# Fitting an antibody to the strand and helix of Cas2

An exposed protein strand poses a chemical problem: its backbone needs hydrogen-bond partners, while the greasy side chains nearby need cover and the charged ones need water or a polar neighbor. This site on bacterial Cas2, a CRISPR-associated endoribonuclease, presents all three demands across a strand and an adjoining helix.

Target: MNILVTYDVNTESPTGQRRLRHVATACKNYGQRVQFSVFECRVNEAQYEALRSQLVSIIDPKLIACGL

Starting antibody variable domains: VH: EVQLQQSGPELVKPGASVKISCKASGYTFILYAMNWVKQSPEKSLEWIGEMLIYNGKITYNQNFKAKATLTVDQSSSTAYMQLKSLTSEDSAVYYCARTASLDGIHILSDSTVWGTGTTVTVSS VL: DIQMTQSPASLSASVGATVTITCRTSENVRYFLAWYQQRQGKSPQLLVYAASMLADGVPSRFSGSGSGTQYSLKINSLQSEDVARYYCQHTYSTPYTFGGGTQLEIK

This is the structural model for those sequences.
Amino acid sequence: MNILVTYDVNTESPTGQRRLRHVATACKNYGQRVQFSVFECRVNEAQYEALRSQLVSIIDPKLIACGL
Amino acid sequence: EVQLQQSGPELVKPGASVKISCKASGYTFILYAMNWVKQSPEKSLEWIGEMLIYNGKITYNQNFKAKATLTVDQSSSTAYMQLKSLTSEDSAVYYCARTASLDGIHILSDSTVWGTGTTVTVSS
Amino acid sequence: DIQMTQSPASLSASVGATVTITCRTSENVRYFLAWYQQRQGKSPQLLVYAASMLADGVPSRFSGSGSGTQYSLKINSLQSEDVARYYCQHTYSTPYTFGGGTQLEIK
């Protein structure tokens, strides 16, 4: 399946810039950046859930402690 | 296969409350968002709100903020919507829908799945 | 709130015809637009996401297009099984509003 991932939070803050770099790293495993904060990925169902788990960990690191 | 099985039809009196369930299966529940939608003859489809399961963040449509309360039981992979102070205007079919939303990240994908629907009838 | 003006409200066409349903938005929603099909008595199903991406298992006679404030769902070679109500929805900002729907019938 083709998916489009956008990081739509303000990227002017240092926290926002760090999260965008981590989102980019996660998305590079499955596709390419097509705009500064937009990534196009091709994934199967298992890869999609793996990518989502990586993205959740970037957004909310305390979910790692909850066994995600 | 991804499934969202909703609770059965409700026939209730004005002023009562109802709690609709949406049991998810076939996917990793915490990773996705759960949305709720009202379908009525007068207003067609209206978005009620969205819960991000992984952090519990809820965004309500302002028109439903006084009417609806969204909750979740992660251990049973079940989302709930409570509707209070029911009137005949609340008679509708209510859907849950899984979506790909994350906080600060939009994922546009073929991952949206709708529940089976719950008919609520408020009788005078 | 972003208004979604869907047209026509109802539409009747012969099998084999090409039909187009439009959705105008009060603000630019970019590619954050979806199309849904709802057959009578059934839950809605995703047809198109990201304005133009076809959902898995949807026949290629369906296509989505548009940008900015105007979007279209096109059905080529209309089949009797396409009798349904069609909705657009944006997900650009909350609330995620729907169009009023288009009822498609076979004449």

All structures and binding effects described here come from computation, not experiment. Numbering runs sequentially along each chain. Antibody residues are marked heavy or light, and unmarked residues belong to Cas2. Each candidate is built on, and compared with, the best design so far, called the template.

## The strand edge and Arg52

What comes of histidine in place of heavy Gly104, arginine in place of heavy His106 and tryptophan in place of light Tyr31? In the third heavy loop, the glycine pairs with Asp8's backbone, while the histidine pairs with Thr6's and hydrogen-bonds to Asp8. The tyrosine rests against Leu4 and Thr6.

Result: The candidate outperforms the start in silico and becomes the template. Both backbone pairings survive, heavy His104 reaches Val9, and light Trp31 covers Leu4, Gln35 and Val38. Burying more surface probably helps.

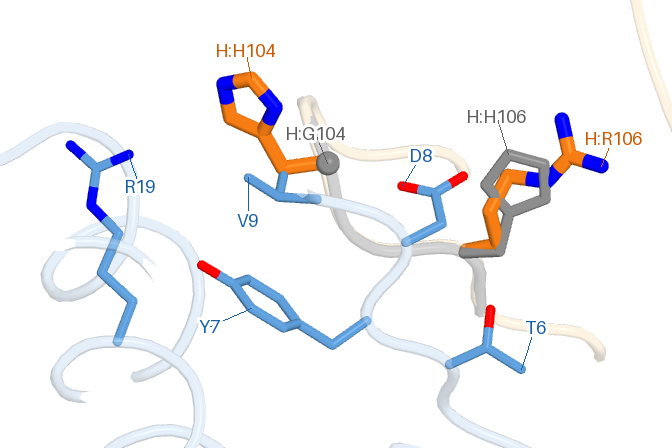
Arginine in place of heavy His106 and histidine in place of heavy Gly104 near Thr6, Asp8 and Val9, with old side chains gray, new ones orange and target residues blue. Each close-up shows one of several predicted models, with close polar atoms joined by dashes; the text goes by what most predictions agree on, which may be fewer bonds.

How about glutamate in place of heavy Tyr27, lysine in place of heavy Arg106 and methionine in place of light Tyr49? Respectively, the originals graze Glu49, pair with Thr6 beside Asp8, and hydrogen-bond to Asn2's backbone.

Result: The set is predicted to be harmful. The lysine keeps the pairing, but the glutamate finds no steady partner and methionine merely leans on Asn2, lacking the hydroxyl that probably makes the bond.

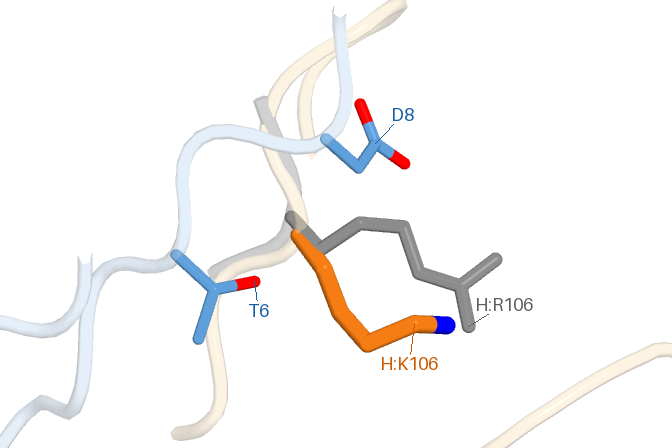
Lysine in place of heavy Arg106, with Thr6 and Asp8.

What follows from aspartate in place of heavy Ala100 and lysine in place of light Tyr49? The alanine's backbone hydrogen-bonds to Arg52, and the tyrosine bonds to Asn2.

Result: Predicted to be helpful, both enter the template. Lysine preserves the Asn2 bond, while aspartate adds a salt bridge with Arg52 and a hydrogen bond to Tyr48. Matching arginine's positive charge is a plausible source of the gain.

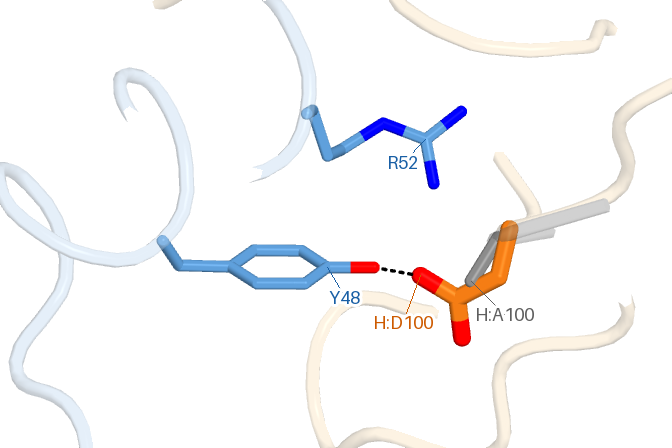
Aspartate in place of heavy Ala100, with Tyr48 and Arg52.

## The flanks and the nonpolar patch

Consider valine in place of heavy Leu31, asparagine in place of light Trp31 and alanine in place of light Lys49: what happens? The leucine touches Arg52, Ser53 and Val56, the tryptophan covers Leu4 and Val38, and the lysine bonds to Asn2.

Result: The candidate badly underperforms in silico, with no reliable binding geometry. Smaller side chains may strip support from both flanks at once.

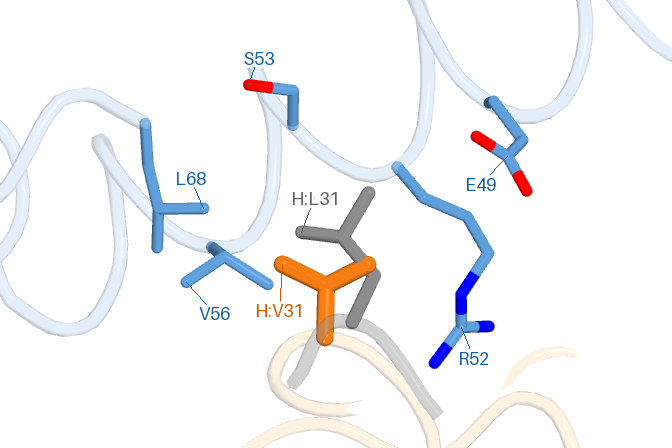
Valine in place of heavy Leu31, laid onto the earlier pose near Arg52, Ser53 and Val56.

What about valine in place of heavy Ser109, isoleucine in place of heavy Ser111 and serine in place of light Trp31? Both serines lie against Tyr48, the first also against Met1 and Ile3, and the tryptophan still covers Leu4 and Val38.

Result: The prediction is strongly harmful, and the antibody shifts position. Neither new heavy side chain holds a contact, and light Ser31 only brushes Asn2. Crowding near Tyr48 or the missing ring could be responsible.

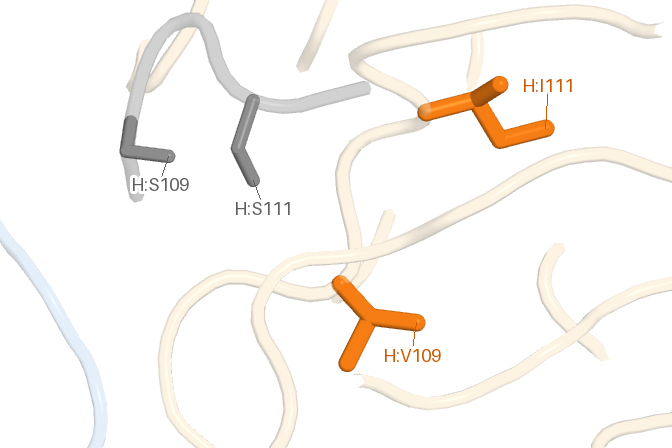
Valine in place of heavy Ser109 and isoleucine in place of heavy Ser111, with the old binder laid onto the new pose and no target residue close enough to draw.

How does the template respond to aspartate in place of heavy Ser101, threonine in place of heavy Leu102 and valine in place of heavy Ile105? The serine skims Arg52, while the other two share Leu55 and Ile59.

Result: This candidate underperforms by a wide margin in silico and yields no trustworthy pose. Shorter or more polar side chains probably cover this greasy patch poorly.

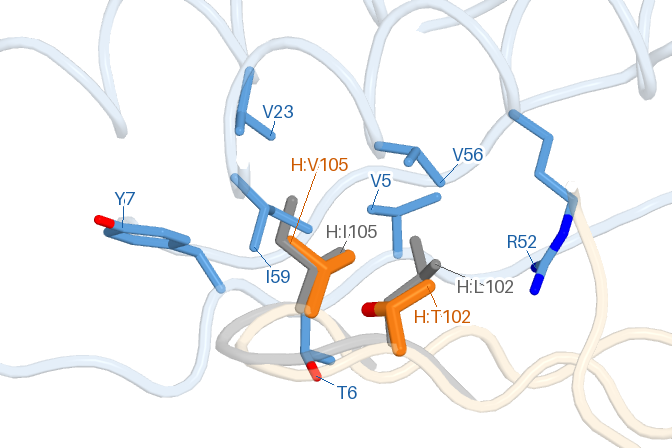
Valine in place of heavy Ile105 and threonine in place of heavy Leu102, near Val23, Val56 and Ile59.

What changes with histidine in place of heavy Tyr54, isoleucine in place of heavy Leu108 and isoleucine in place of heavy Thr112? The tyrosine spans Val56, Ile59, Asp60 and Leu63. The leucine packs and backbone-pairs with Leu4, and the threonine has no lasting contact.

Result: The trio outperforms in silico and is carried forward. Histidine gives up Ile59 but hydrogen-bonds to Asp60, a possible benefit. Heavy Ile108 keeps only the backbone pairing, and heavy Ile112 makes no steady contact.

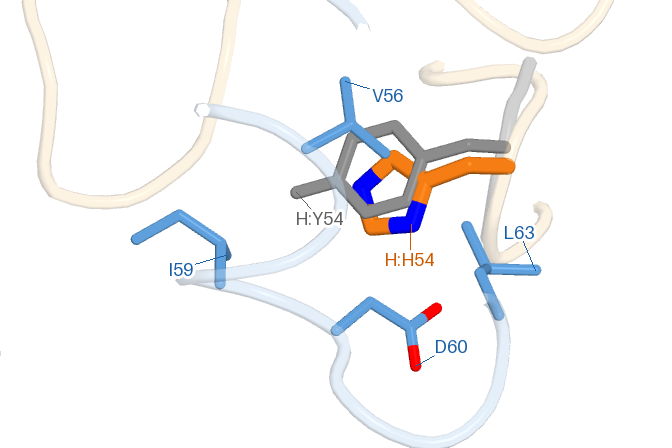
Histidine in place of heavy Tyr54, with Val56, Ile59, Asp60 and Leu63.

## Along the third heavy loop

Where do leucine in place of heavy Arg106 and aspartate in place of heavy Ser109 lead? The arginine now forms a salt bridge with Asp8, and the serine touches Met1, Ile3 and Tyr48.

Result: A large predicted harm follows. Leucine pairs with Thr6 but cannot make the bridge, and aspartate retains only Ile3. Setting a charge beside that nonpolar residue may add to the cost.

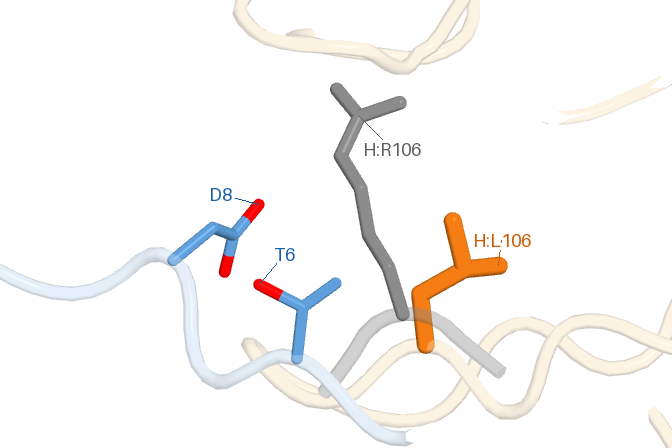
Leucine in place of heavy Arg106, with Thr6 and Asp8.

What is the effect of glutamate in place of heavy Thr99, tyrosine in place of heavy Leu102 and serine in place of light Arg30? Only the leucine has steady contacts, with Leu55, Val56 and Ile59.

Result: The combination underperforms in silico. Tyrosine leaves Leu55, reaches Leu63 and hydrogen-bonds to Asp60. The glutamate has no stable partner, the serine grazes Gln35, and heavy Thr28 loses its bonds to Glu49. These contacts do not single out a cause.

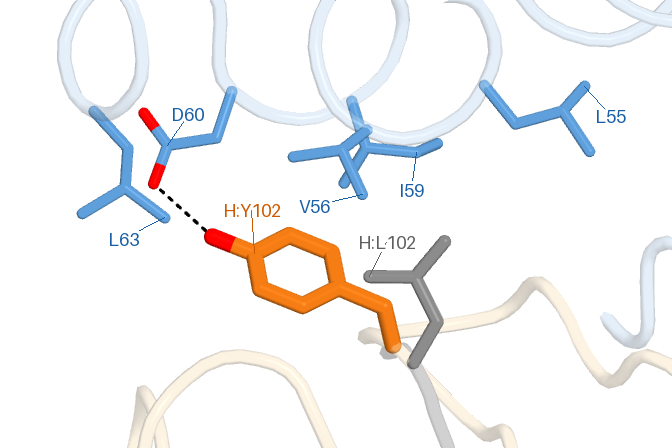
Tyrosine in place of heavy Leu102, with Leu55, Val56, Ile59, Asp60 and Leu63.

What about leucine in place of heavy Ile105, leucine in place of heavy Ile108 and phenylalanine in place of heavy Asp110? The first nestles among Tyr7, Val23, Leu55 and Ile59, the second pairs with Leu4, and the third touches Met1.

Result: These replacements are predicted to be very harmful. The leucines preserve their predecessors' contacts, but phenylalanine loses Met1, and heavy Asp100's bridge to Arg52 disappears. The loop may sit differently.

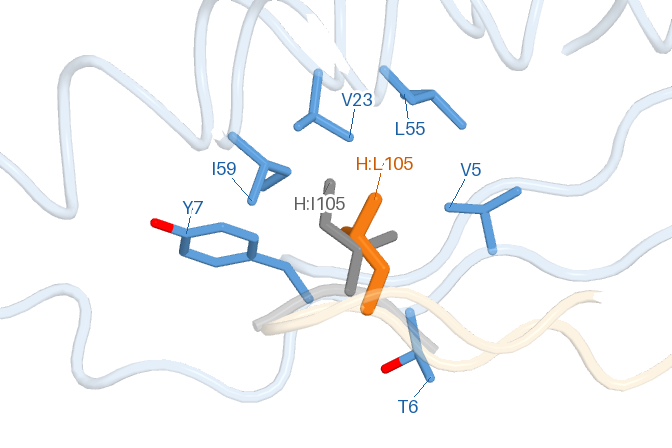
Leucine in place of heavy Ile105, among Tyr7, Val23, Leu55 and Ile59.

## Around Asp60 and Asn2

How do arginine in place of heavy His54, leucine in place of heavy Ile108 and glutamate in place of light Ser52 fare? The histidine bonds to Asp60, the isoleucine pairs with Leu4, and the serine has no regular partner.

Result: Together they underperform in silico. Leucine adds packing on Leu4, and glutamate stays unengaged. Arginine touches Val56 and Leu63 but misses Asp60, suggesting that opposite charge needs suitable geometry too.

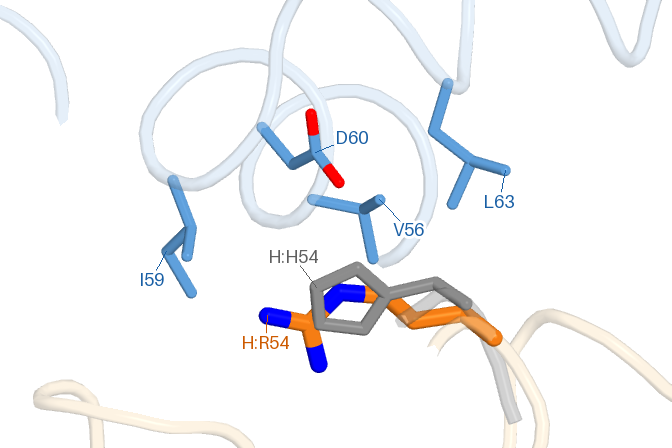
Arginine in place of heavy His54, with Val56, Asp60 and Leu63.

What happens with tyrosine in place of heavy Leu102, tyrosine in place of light Lys49 and asparagine in place of light Met53? The leucine covers Leu55, Val56 and Ile59, the lysine bonds to Asn2, and the methionine touches Asn2 and Leu4.

Result: The set is predicted to be helpful and becomes the template. Heavy Tyr102 again spans Val56, Ile59 and Leu63 while bonding to Asp60, and both light replacements hydrogen-bond to Asn2. The same heavy tyrosine appears in an earlier, unfavorable candidate, so its companions probably matter.

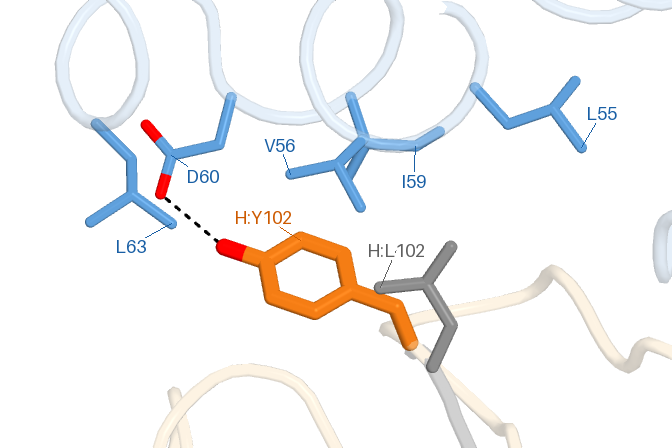
Tyrosine in place of heavy Leu102, beside Val56, Ile59, Asp60 and Leu63.

What do histidine in place of heavy Tyr102 and aspartate in place of heavy Ser111 bring? The tyrosine stretches from Val56 to Asp60 and Leu63, and the serine hydrogen-bonds to Tyr48.

Result: In silico, the pair underperforms sharply. Aspartate keeps the Tyr48 bond, but histidine touches only Val56, so the shorter ring likely leaves the helix less well covered.

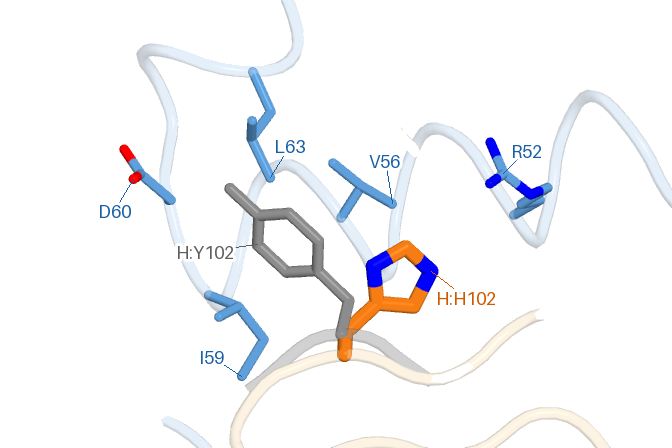
Histidine in place of heavy Tyr102, with Val56, Ile59, Asp60 and Leu63.

## Tyr48 and the ends of the strand

What follows from phenylalanine in place of heavy Leu31, arginine in place of heavy Ser109 and alanine in place of light Tyr49? The leucine touches Arg52 and Leu63, the serine bonds to Tyr48, and the tyrosine to Asn2.

Result: The predicted harm is large. Phenylalanine gains Leu68 and arginine bridges to Glu45, but the serine's and tyrosine's hydrogen bonds vanish, as does heavy Asp100's salt bridge. The new contacts apparently cannot compensate.

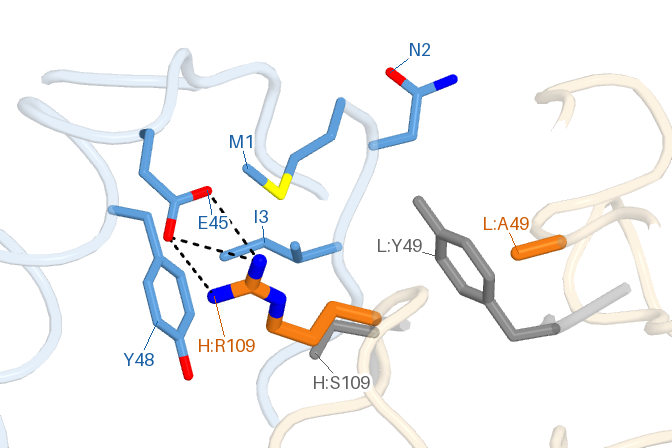
Arginine in place of heavy Ser109 and alanine in place of light Tyr49, near Asn2, Glu45 and Tyr48.

How about isoleucine in place of heavy Tyr102, valine in place of heavy Arg106 and valine in place of heavy Ile108? The tyrosine bonds to Asp60, and the others pair with Thr6 and Leu4, the isoleucine now also packing on Leu4.

Result: The candidate greatly underperforms in silico. Isoleucine covers Arg52, Leu55, Val56 and Ile59, but the Asp60 bond and that Leu4 packing are gone. Both backbone pairings persist, suggesting that they alone are insufficient.

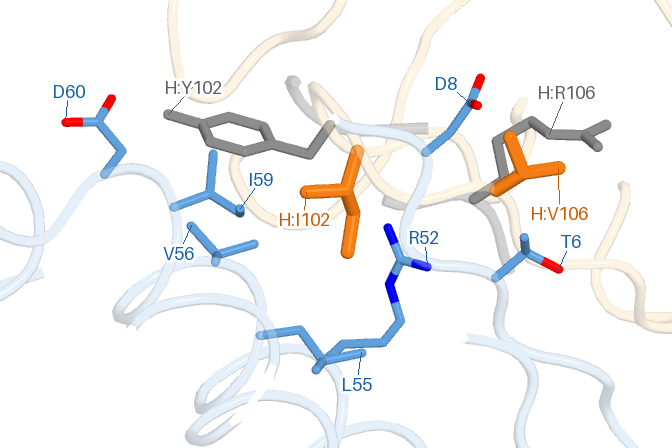
Isoleucine in place of heavy Tyr102 and valine in place of heavy Arg106, near Thr6, Ile59 and Asp60.

What comes of valine in place of heavy Ile108 and valine in place of heavy Asp110? The isoleucine packs and pairs with Leu4, while the aspartate only skims Met1.

Result: This pair is predicted to be markedly harmful. Heavy Val110 gains Met1, Ile3 and Tyr48, possibly displacing heavy Ser109, which loses Tyr48. Heavy Val108 keeps only its backbone bond, and the Arg52 salt bridge is lost.

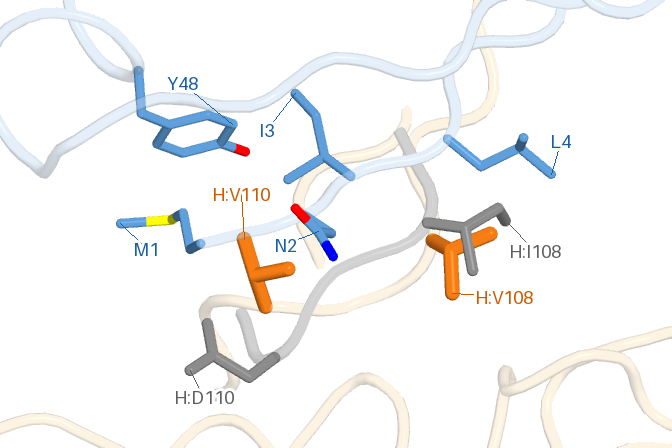
Valine in place of heavy Asp110 and of heavy Ile108, with Met1, Ile3, Leu4 and Tyr48.

And phenylalanine in place of heavy Asp103, with methionine in place of light Tyr49? The aspartate bridges to Arg19 and touches Ile59, and the tyrosine bonds to Asn2.

Result: The candidate heavily underperforms in silico. Phenylalanine rests on Ile59 and Asp60, and methionine on Asn2. Trading a salt bridge and a hydrogen bond for packing is the likely cost.

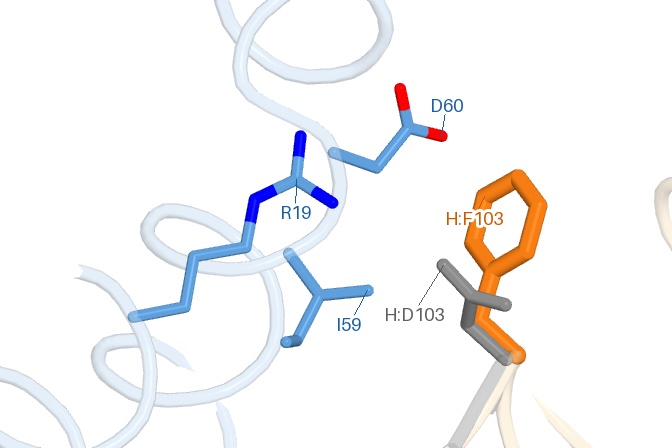
Phenylalanine in place of heavy Asp103, with Arg19, Ile59 and Asp60.

## What Cas2 asks of a binder

The best design is the template that gained heavy Tyr102 and light Asn53. It far outperforms the start in silico, with a confidently modelled interface.

Final sequence: VH: EVQLQQSGPELVKPGASVKISCKASGYTFILYAMNWVKQSPEKSLEWIGEMLIHNGKITYNQNFKAKATLTVDQSSSTAYMQLKSLTSEDSAVYYCARTDSYDHIRIISDSIVWGTGTTVTVSS VL: DIQMTQSPASLSASVGATVTITCRTSENVRWFLAWYQQRQGKSPQLLVYAASNLADGVPSRFSGSGSGTQYSLKINSLQSEDVARYYCQHTYSTPYTFGGGTQLEIK

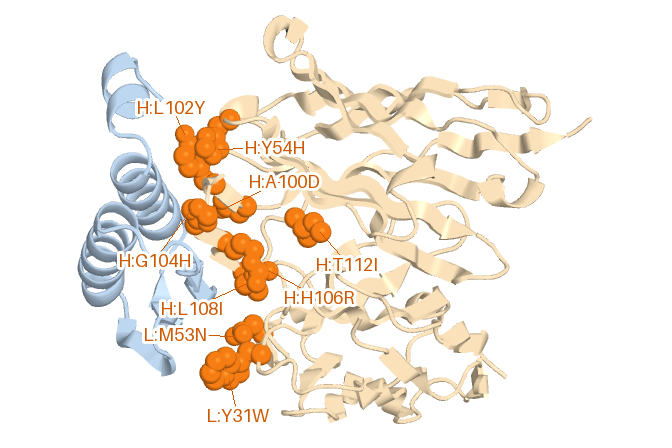
The final complex, with Cas2 pale blue, the antibody pale orange and side chains that differ from the start as orange spheres.

Because replacements come in groups, individual preferences remain inferences. The predictions favor a heavy loop whose positions 104, 106 and 108 pair with the backbones of Asp8, Thr6 and Leu4, here using histidine, arginine and isoleucine. Heavy Ile105 and Ile107 supply nonpolar bulk against Leu55 and its neighbors, while heavy Tyr102 combines helix cover with a bond to Asp60.

Around this core, they favor aspartates at heavy 100 and 103 facing Arg52 and Arg19, and small hydroxyl side chains at heavy 109 and 111 beside Tyr48. The light chain does best with a large ring at 31 and hydrogen-bonding residues at 49 and 53 facing Asn2. The predictions argue against shrinking the nonpolar anchors, crowding Tyr48, or exchanging well-placed polar bonds for extra grease.